# Mutating a nanobody against a SLAP domain-containing protein

A tyrosine on a β-strand, with a methionine and a valine among its neighbours, marks this site on a SLAP domain-containing protein from Companilactobacillus keshanensis. All structures and binding outcomes here are in silico predictions, not measurements.

Target: MIRLQLAPNSDWKNDKKMVLDGVTYYRVSTNAWVKASDVYIYVYNKSKVRVNPDKNTRVIKPTGKLTDRALESSTDWKTDRYATINNEMYYRVSTEGFVKASEVHEYK

Starting nanobody: DVQLQASGGGSVQAGGSLRLSCVASQNIFSTVSGGWYRQVPGSQRERVALIFKKLIEYAGSVEGRFTISRDNAKNSIYLQMNNLKPEDSAVYYCRANYNRVYWGQGTQVTVSS

Predicted structure:
Amino acid sequence: MIRLQLAPNSDWKNDKKMVLDGVTYYRVSTNAWVKASDVYIYVYNKSKVRVNPDKNTRVIKPTGKLTDRALESSTDWKTDRYATINNEMYYRVSTEGFVKASEVHEYK
Amino acid sequence: DVQLQASGGGSVQAGGSLRLSCVASQNIFSTVSGGWYRQVPGSQRERVALIFKKLIEYAGSVEGRFTISRDNAKNSIYLQMNNLKPEDSAVYYCRANYNRVYWGQGTQVTVSS
């Protein structure tokens, strides 16, 4: 399945949400809806995260697919957004790389 | 270390409401993810609701009926559960990710038909 990424830096305001036959949709304009599975919702947030000390954290793509990369425990990474992917909270750490918010912690 | 204390469980008839509370021993919910999970015996802990900064997520089975909220002045998160159904019966746990994952003790919710 080709996951539709909104254009880079293209922020869509969604004002309504619906569930139709178990599929969630977001309204992006008066007569336009997108499937939740084709987009991710994020908040711009320029900050820093440190990987929690107990284990390395795996990097995923915005589609939710695991990559073969992991960030080493207790290392520091810049982030510019946090997002919901597959009903989990993530920080973006590279152009298409995300890590679970539960496996890192934000600092200033 | 952080301690989480969950409360507010009880028995209620179907269609009723309960409000769960989770108090943290320090102010963490302003900067870390908080959440509610539930578990029935013999099953894995199921994610019910998450709150992380401006983002909120619900399990599909509770969306429209449950509301998670946060009160940073009280170091607390809450779960307002409306229109309860027997299938909502479970032990409910609050969770926070701070420097590691912390769990509260469970609080039992029992919904009778």
């Amino acid at each position: 399945m080709i996951r539709l990424q909104l254009a880079p830096n293209s922020d869509w305001k969604n004002d309504k949400k619906m569930v139709l036959d178990g599929v969630t949709y977001y309204r992006v304009s008066t007569n336009a809806w997108v499937k939740a599975s084709d987009v991710y919702i994020y908040v711009y947030n320029k900050s820093k995260v440190r990987v929690n000390p107990d284990k390395n954290t795996r990097v995923i793509k915005p589609t939710g697919k695991l990559t073969d990369r992991a960030l080493e425990s207790s290392t520091d990474w810049k982030t510019d957004r946090y997002a919901t992917i597959n009903n989990e909270m993530y920080y973006r750490v590279s152009t298409e790389g995300f890590v679970k918010a539960s496996e890192v912690h934000e600092y200033k | 270390d952080v301690q989480l204390q969950a409360s507010g469980g009880g028995s209620v008839q179907a269609g009723g409401s309960l409000r769960l509370s989770c108090v943290a021993s320090q102010n963490i919910f302003s900067t870390v993810s908080g959440g509610w999970y539930r578990q029935v015996p013999g099953s894995q802990r199921e994610r019910v609701a998450l709150i992380f900064k401006k983002l909120i997520e619900y399990a599909g089975s509770v969306e429209g009926r449950f509301t998670i909220s946060r009160d940073n002045a009280k170091n607390s998160i809450y779960l307002q559960m409306n229109n309860l159904k027997p299938e909502d019966s479970a032990v409910y746990y609050c969770r926070a990710n701070y420097n590691r994952v912390y769990w509260g003790q469970g609080t039992q919710v029992t919904v009778s038909s």

Numbering is sequential along each chain and follows no antibody scheme. Every mutation is made in the binder, on the best design so far, called the template.

## Trial 1: lysine 53 to glycine

In CDR2, Lys53 rests against target Tyr82 and forms a salt bridge with target Glu106. What does removing its side chain do?

Prediction: Affinity is lower. No reliable pose emerges, but glycine can supply neither charge nor side-chain packing, which probably explains the loss.

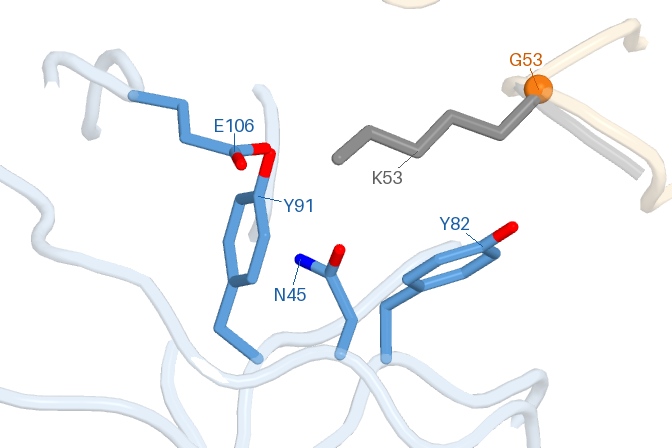
Lysine 53 to glycine, overlaid on the template pose near Tyr82 and Glu106, with the old side chain gray, the new residue orange and target residues blue. The close-ups each come from a single predicted structure, whose polar contacts are dashed; the text goes by what most predictions agree on, which may be fewer bonds.

## Trial 2: phenylalanine 52 to tyrosine, glutamate 57 to serine

Also in CDR2, Phe52 contacts target Tyr82, Met89, Tyr91 and Ala101, while Glu57 hydrogen-bonds to target Thr84. How do hydroxyl-bearing replacements fare?

Prediction: The pair is expected to reduce affinity. The pose is uncertain. An added hydroxyl may suit Phe52's largely nonpolar surroundings poorly, though either mutation could be responsible.

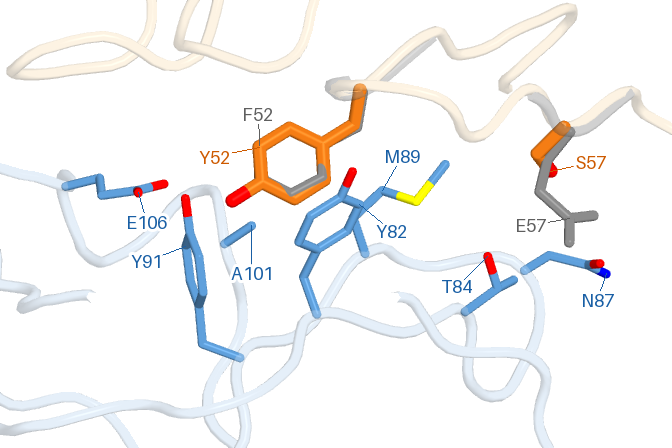
Tyrosine 52 and serine 57 overlaid on the template pose, near target Tyr82, Thr84 and Met89.

## Trial 3: leucine 55 to isoleucine, tyrosine 98 to valine

CDR2's Leu55 lies against target Val43, Tyr82, Ala83 and Met89; CDR3's Tyr98 grazes target Asn52. What follows from β-branching at both positions?

Prediction: Affinity is about the same, and the template stays. Both replacements remain hydrophobic, but no dependable pose shows how they fit.

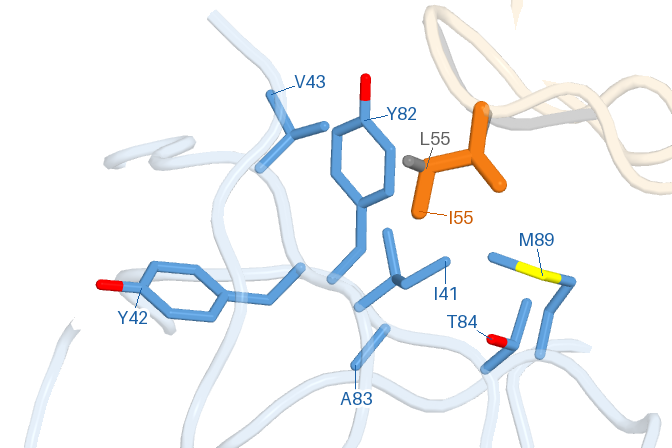
Leucine 55 to isoleucine, with target Val43, Tyr82 and Met89.

## Trial 4: lysine 53 to leucine, asparagine 97 to serine

Lys53 pairs with target Glu106, and CDR3's Asn97 touches target Ser102. Can shorter, neutral residues serve?

Prediction: Affinity falls. The placement is unresolved; leucine cannot form the salt bridge, a plausible cause, although serine may contribute.

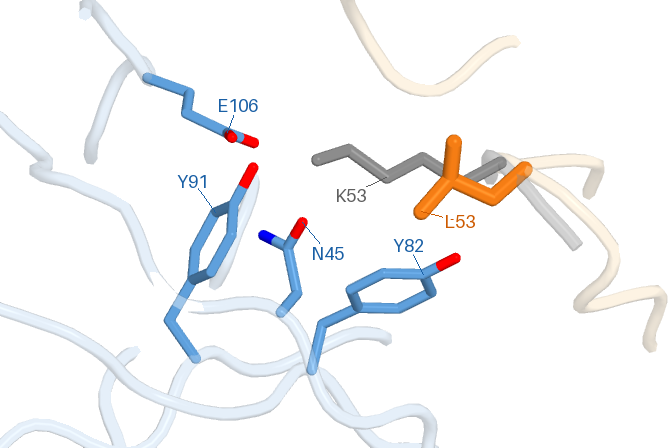
Lysine 53 to leucine, overlaid on the template pose near target Tyr82 and Glu106.

## Trial 5: asparagine 99 to glutamate

Asn99 in CDR3 only brushes target Asn52. Does a negative charge here matter?

Prediction: Affinity hardly moves, so the template stands. The pose is uncertain, but asparagine probably had little to lose.

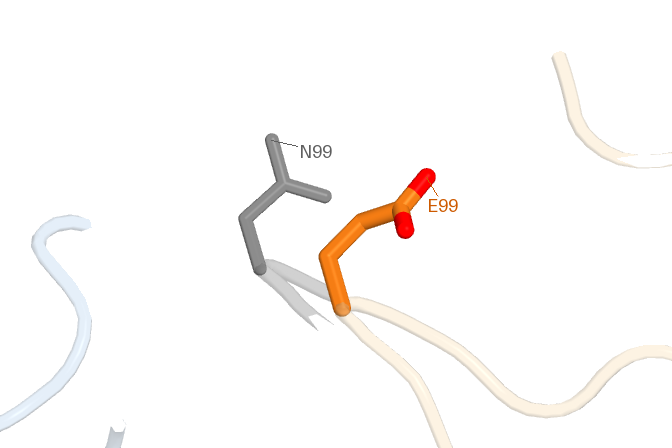
Asparagine 99 to glutamate, with no target residue near enough to draw.

## Trial 6: asparagine 97 to tyrosine, asparagine 99 to valine

Asn97 meets target Ser102, and Asn99 skims target Asn52. What do less polar side chains bring?

Prediction: No appreciable change in affinity is expected, and neither mutation is kept. Tyr97 and Val99 repeat the old contacts, apparently adding little, while binder Glu57 loses its hydrogen bond to target Thr84.

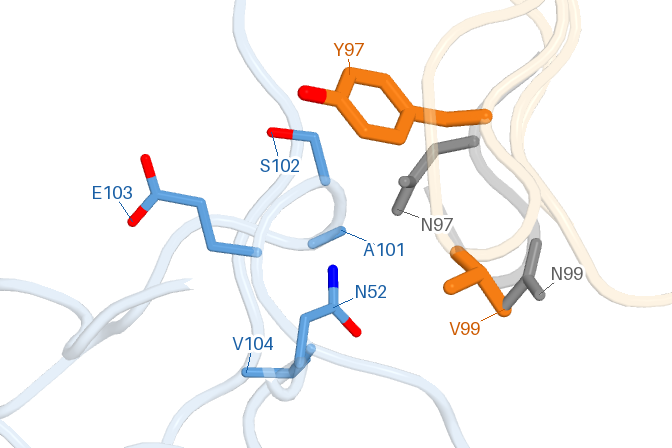
Tyrosine 97 and valine 99, with target Asn52 and Ser102.

## Trial 7: leucine 55 to valine, asparagine 99 to serine

Leu55 covers the hydrophobic patch around target Val43 and Met89, whereas Asn99 scarcely reaches the target. What if both shrink?

Prediction: Affinity is lower. Valine may be too short to span the patch, though there is no trustworthy pose and serine's share is unknown.

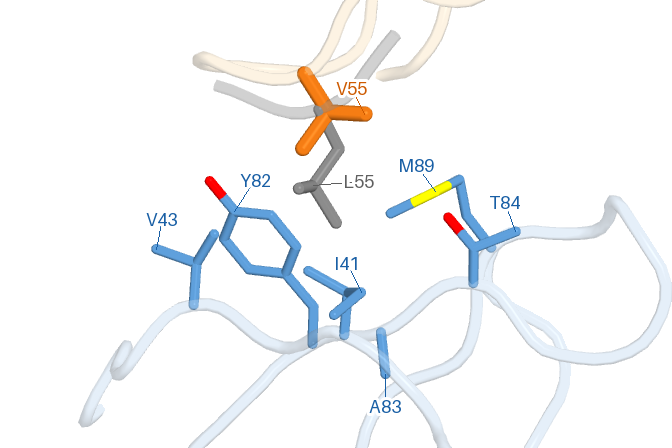
Leucine 55 to valine, with target Val43, Ala83 and Met89.

## Trial 8: arginine 100 to glutamate

Arg100 in CDR3 makes only glancing contact with target Asn52. What does reversing its charge do?

Prediction: The mutation is expected to enhance affinity, and it enters the template. Glu100 has no steady target partner, so its contacts do not explain the gain; overall charge or loop shape may be involved.

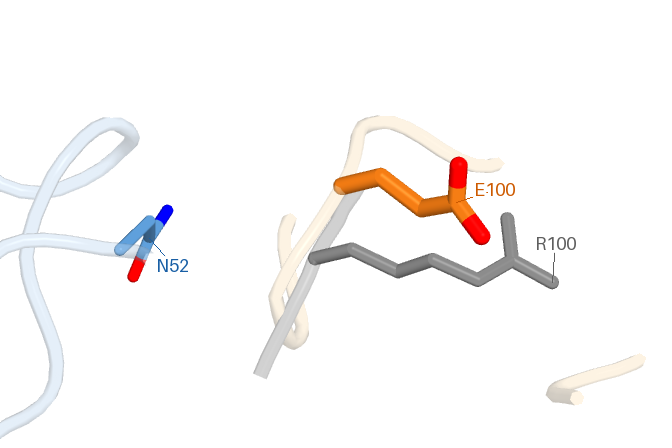
Arginine 100 to glutamate, with target Asn52.

## Trial 9: leucine 55 to isoleucine, asparagine 97 to leucine

Leu55 now also reaches target Ile2, and Asn97 hydrogen-bonds to target Ser102. How does this aliphatic pair compare?

Prediction: Affinity drops. The pose is unreliable. Isoleucine 55 appeared in a neutral pair earlier, so suspicion leans toward Leu97, whose side chain cannot hydrogen-bond, but the template differs too.

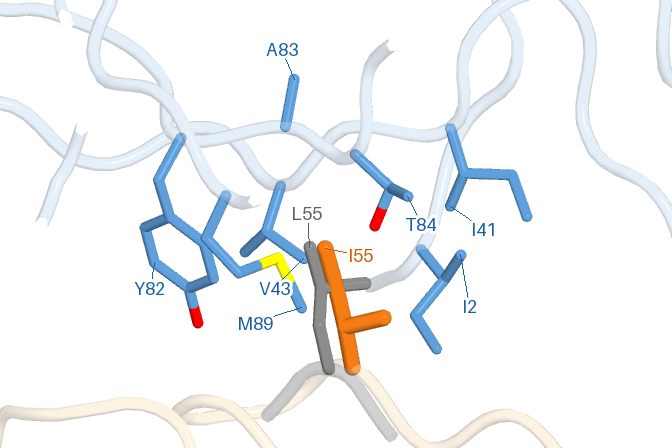
Leucine 55 to isoleucine, with target Ile2, Val43 and Met89.

## Trial 10: serine 33 to valine, glutamate 57 to valine

CDR1's Ser33 has no consistent target contact. Glu57 hydrogen-bonds to target Thr84 and touches target Asn87. What happens when both become valine?

Prediction: Affinity is higher, and both mutations carry forward. Each valine packs against target Met89, while binder Val57 and Leu55 contact target Thr84. Enclosing the nonpolar methionine probably outweighs the lost hydrogen bond, though neither valine is tested alone.

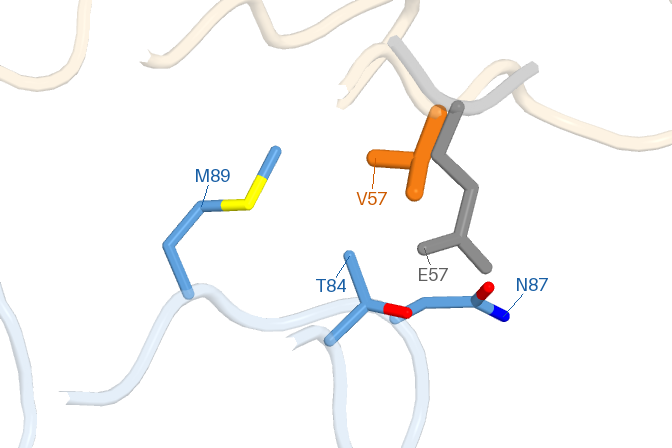
Glutamate 57 to valine, with target Thr84, Asn87 and Met89.

## Trial 11: leucine 55 to valine, asparagine 99 to aspartate

Leu55 spans target Ile2, Val43, Tyr82, Ala83, Thr84 and Met89. Asn99 grazes target Asn52 and Pro53. How does a shorter hydrophobe fare alongside a new acid?

Prediction: Affinity is much lower. No pose is dependable, but glutamate 99 was tolerated earlier and both valine 55 variants do worse, suggesting lost leucine packing.

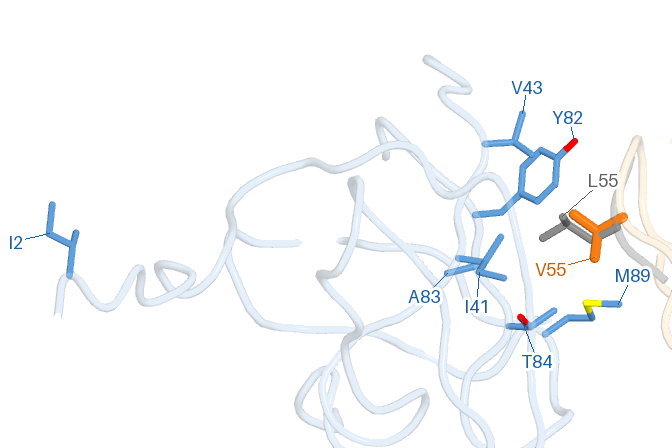
Leucine 55 to valine, with target Ile2, Val43 and Thr84.

## Trial 12: valine 33 to phenylalanine, lysine 53 to methionine

Val33 sits against target Met89; Lys53 contacts target Tyr82 and Glu106. What is the effect of a ring and an uncharged chain?

Prediction: Together they are expected to reduce affinity sharply. Methionine forfeits the salt bridge and phenylalanine may crowd target Met89, but the uncertain pose confirms neither explanation.

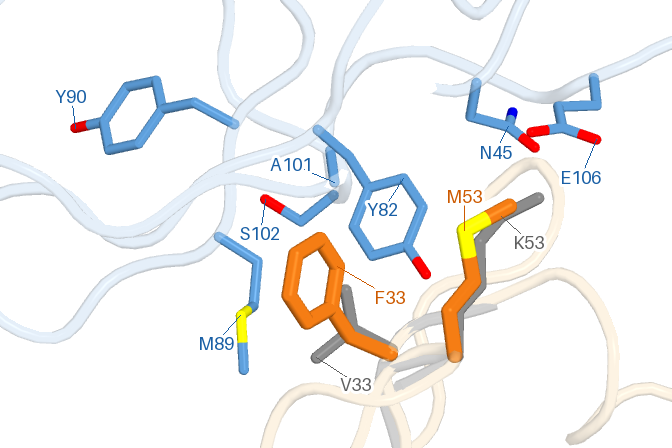
Phenylalanine 33 and methionine 53 overlaid on the template pose, near target Tyr82, Met89 and Glu106.

## Trial 13: isoleucine 51 to aspartate, asparagine 99 to histidine

CDR2's Ile51 lightly touches target Met89, as Asn99 does target Asn52 and Pro53. Do these marginal contacts matter?

Prediction: Affinity falls steeply. No firm pose is available. Position 51 commonly points into a nanobody's core, so aspartate may disturb the support for CDR2, although histidine cannot be excluded.

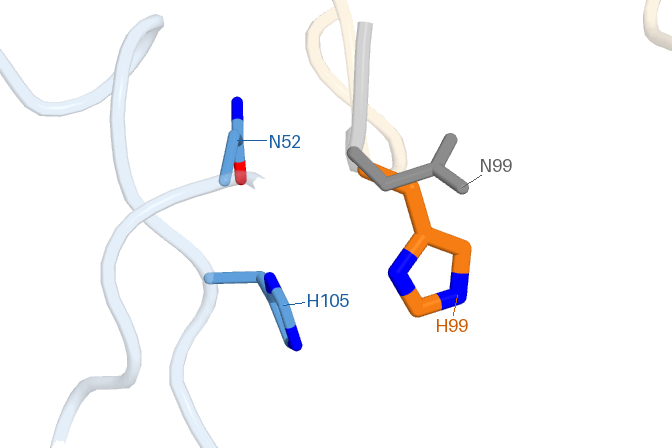
Asparagine 99 to histidine, with target Asn52 and His105.

## Trial 14: lysine 53 to arginine

Lys53 lies along target Tyr82 and pairs with target Glu106. Is another positive residue equivalent?

Prediction: Affinity is lower. Arginine keeps both interactions, so the contacts leave this unexplained; its broader tip may fit less well.

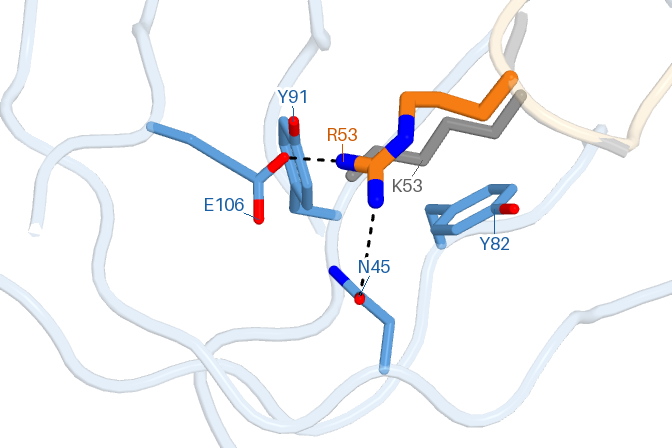
Lysine 53 to arginine, with target Tyr82, Tyr91 and Glu106.

## Trial 15: glycine 34 to alanine, asparagine 99 to isoleucine

CDR1's Gly34 has no steady target contact, and Asn99 skirts target Asn52 and Pro53. What does extra hydrocarbon do?

Prediction: Affinity rises, and both mutations join the template. Ile99 packs against target Pro53 and His105, and binder Tyr98 also reaches that histidine, while framework Arg47 loses packing against target Asn87. The new contacts plausibly help, but Ala34, still without a partner, could contribute by stiffening the backbone.

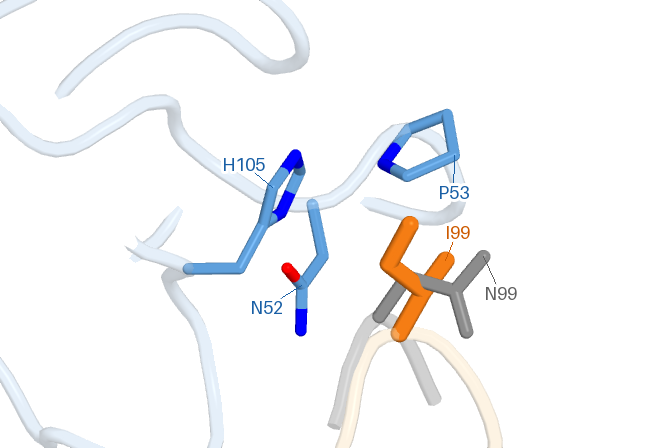
Asparagine 99 to isoleucine, with target Pro53 and His105.

## Trial 16: leucine 55 to phenylalanine, valine 57 to isoleucine

Leu55 occupies the patch around target Val43; Val57 touches target Thr84, Asn87 and Met89. What comes of enlarging both?

Prediction: Affinity is essentially unchanged, and the template remains. Phe55 additionally reaches target Ile41 and Tyr42, and binder Tyr98 gains a backbone hydrogen bond with target Asn52. However, Ile57 leaves target Thr84 and binder Lys54 loses its backbone hydrogen bond with target Tyr82, so gains and losses may cancel.

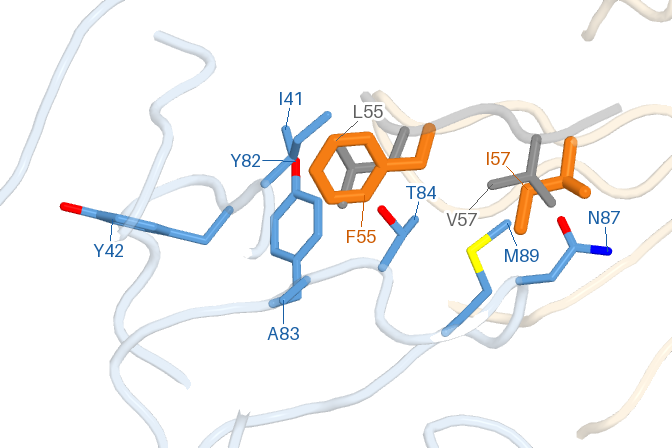
Phenylalanine 55 and isoleucine 57, with target Ile41, Tyr42, Tyr82 and Thr84.

## What this target wants

The best design comes from trial 15 and carries Val33, Ala34, Val57, Ile99 and Glu100. Its interface is modelled with confidence, and its predicted affinity is far higher than the starting nanobody's.

Final nanobody: DVQLQASGGGSVQAGGSLRLSCVASQNIFSTVVAGWYRQVPGSQRERVALIFKKLIVYAGSVEGRFTISRDNAKNSIYLQMNNLKPEDSAVYYCRANYIEVYWGQGTQVTVSS

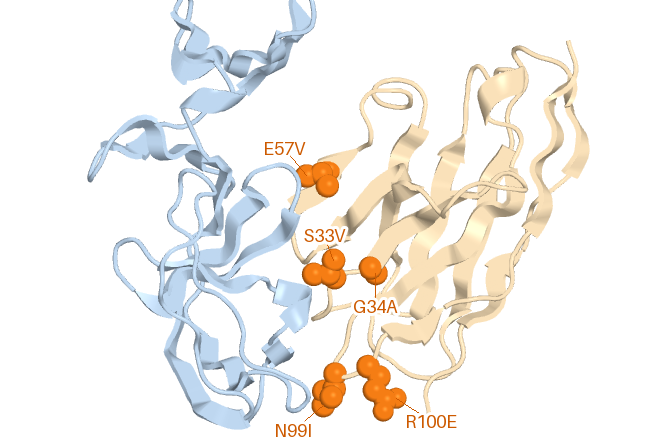
The final complex, with the target pale blue, the binder pale orange and side chains that differ from the start as orange spheres.

The predictions favor an interface carried by CDR2: Phe52 and Leu55 against target Tyr82 and Met89, Lys54 hydrogen-bonding to Tyr82 through the backbone, and lysine specifically at binder position 53, facing target Glu106. They favor small hydrophobes at binder positions 33 and 57 around target Met89, and isoleucine at 99 against target Pro53 and His105, accompanied by Ala34. Glu100 is preferred to arginine for unclear reasons. Framework Arg47 and Glu63, never varied, add salt bridges to target Glu88 and Lys17.

The predictions argue against replacing Lys53 or shortening Leu55 to valine. More tentatively, since each is tested only in a pair, they disfavor binder Phe33, Asp51, Tyr52, and serine or leucine at 97.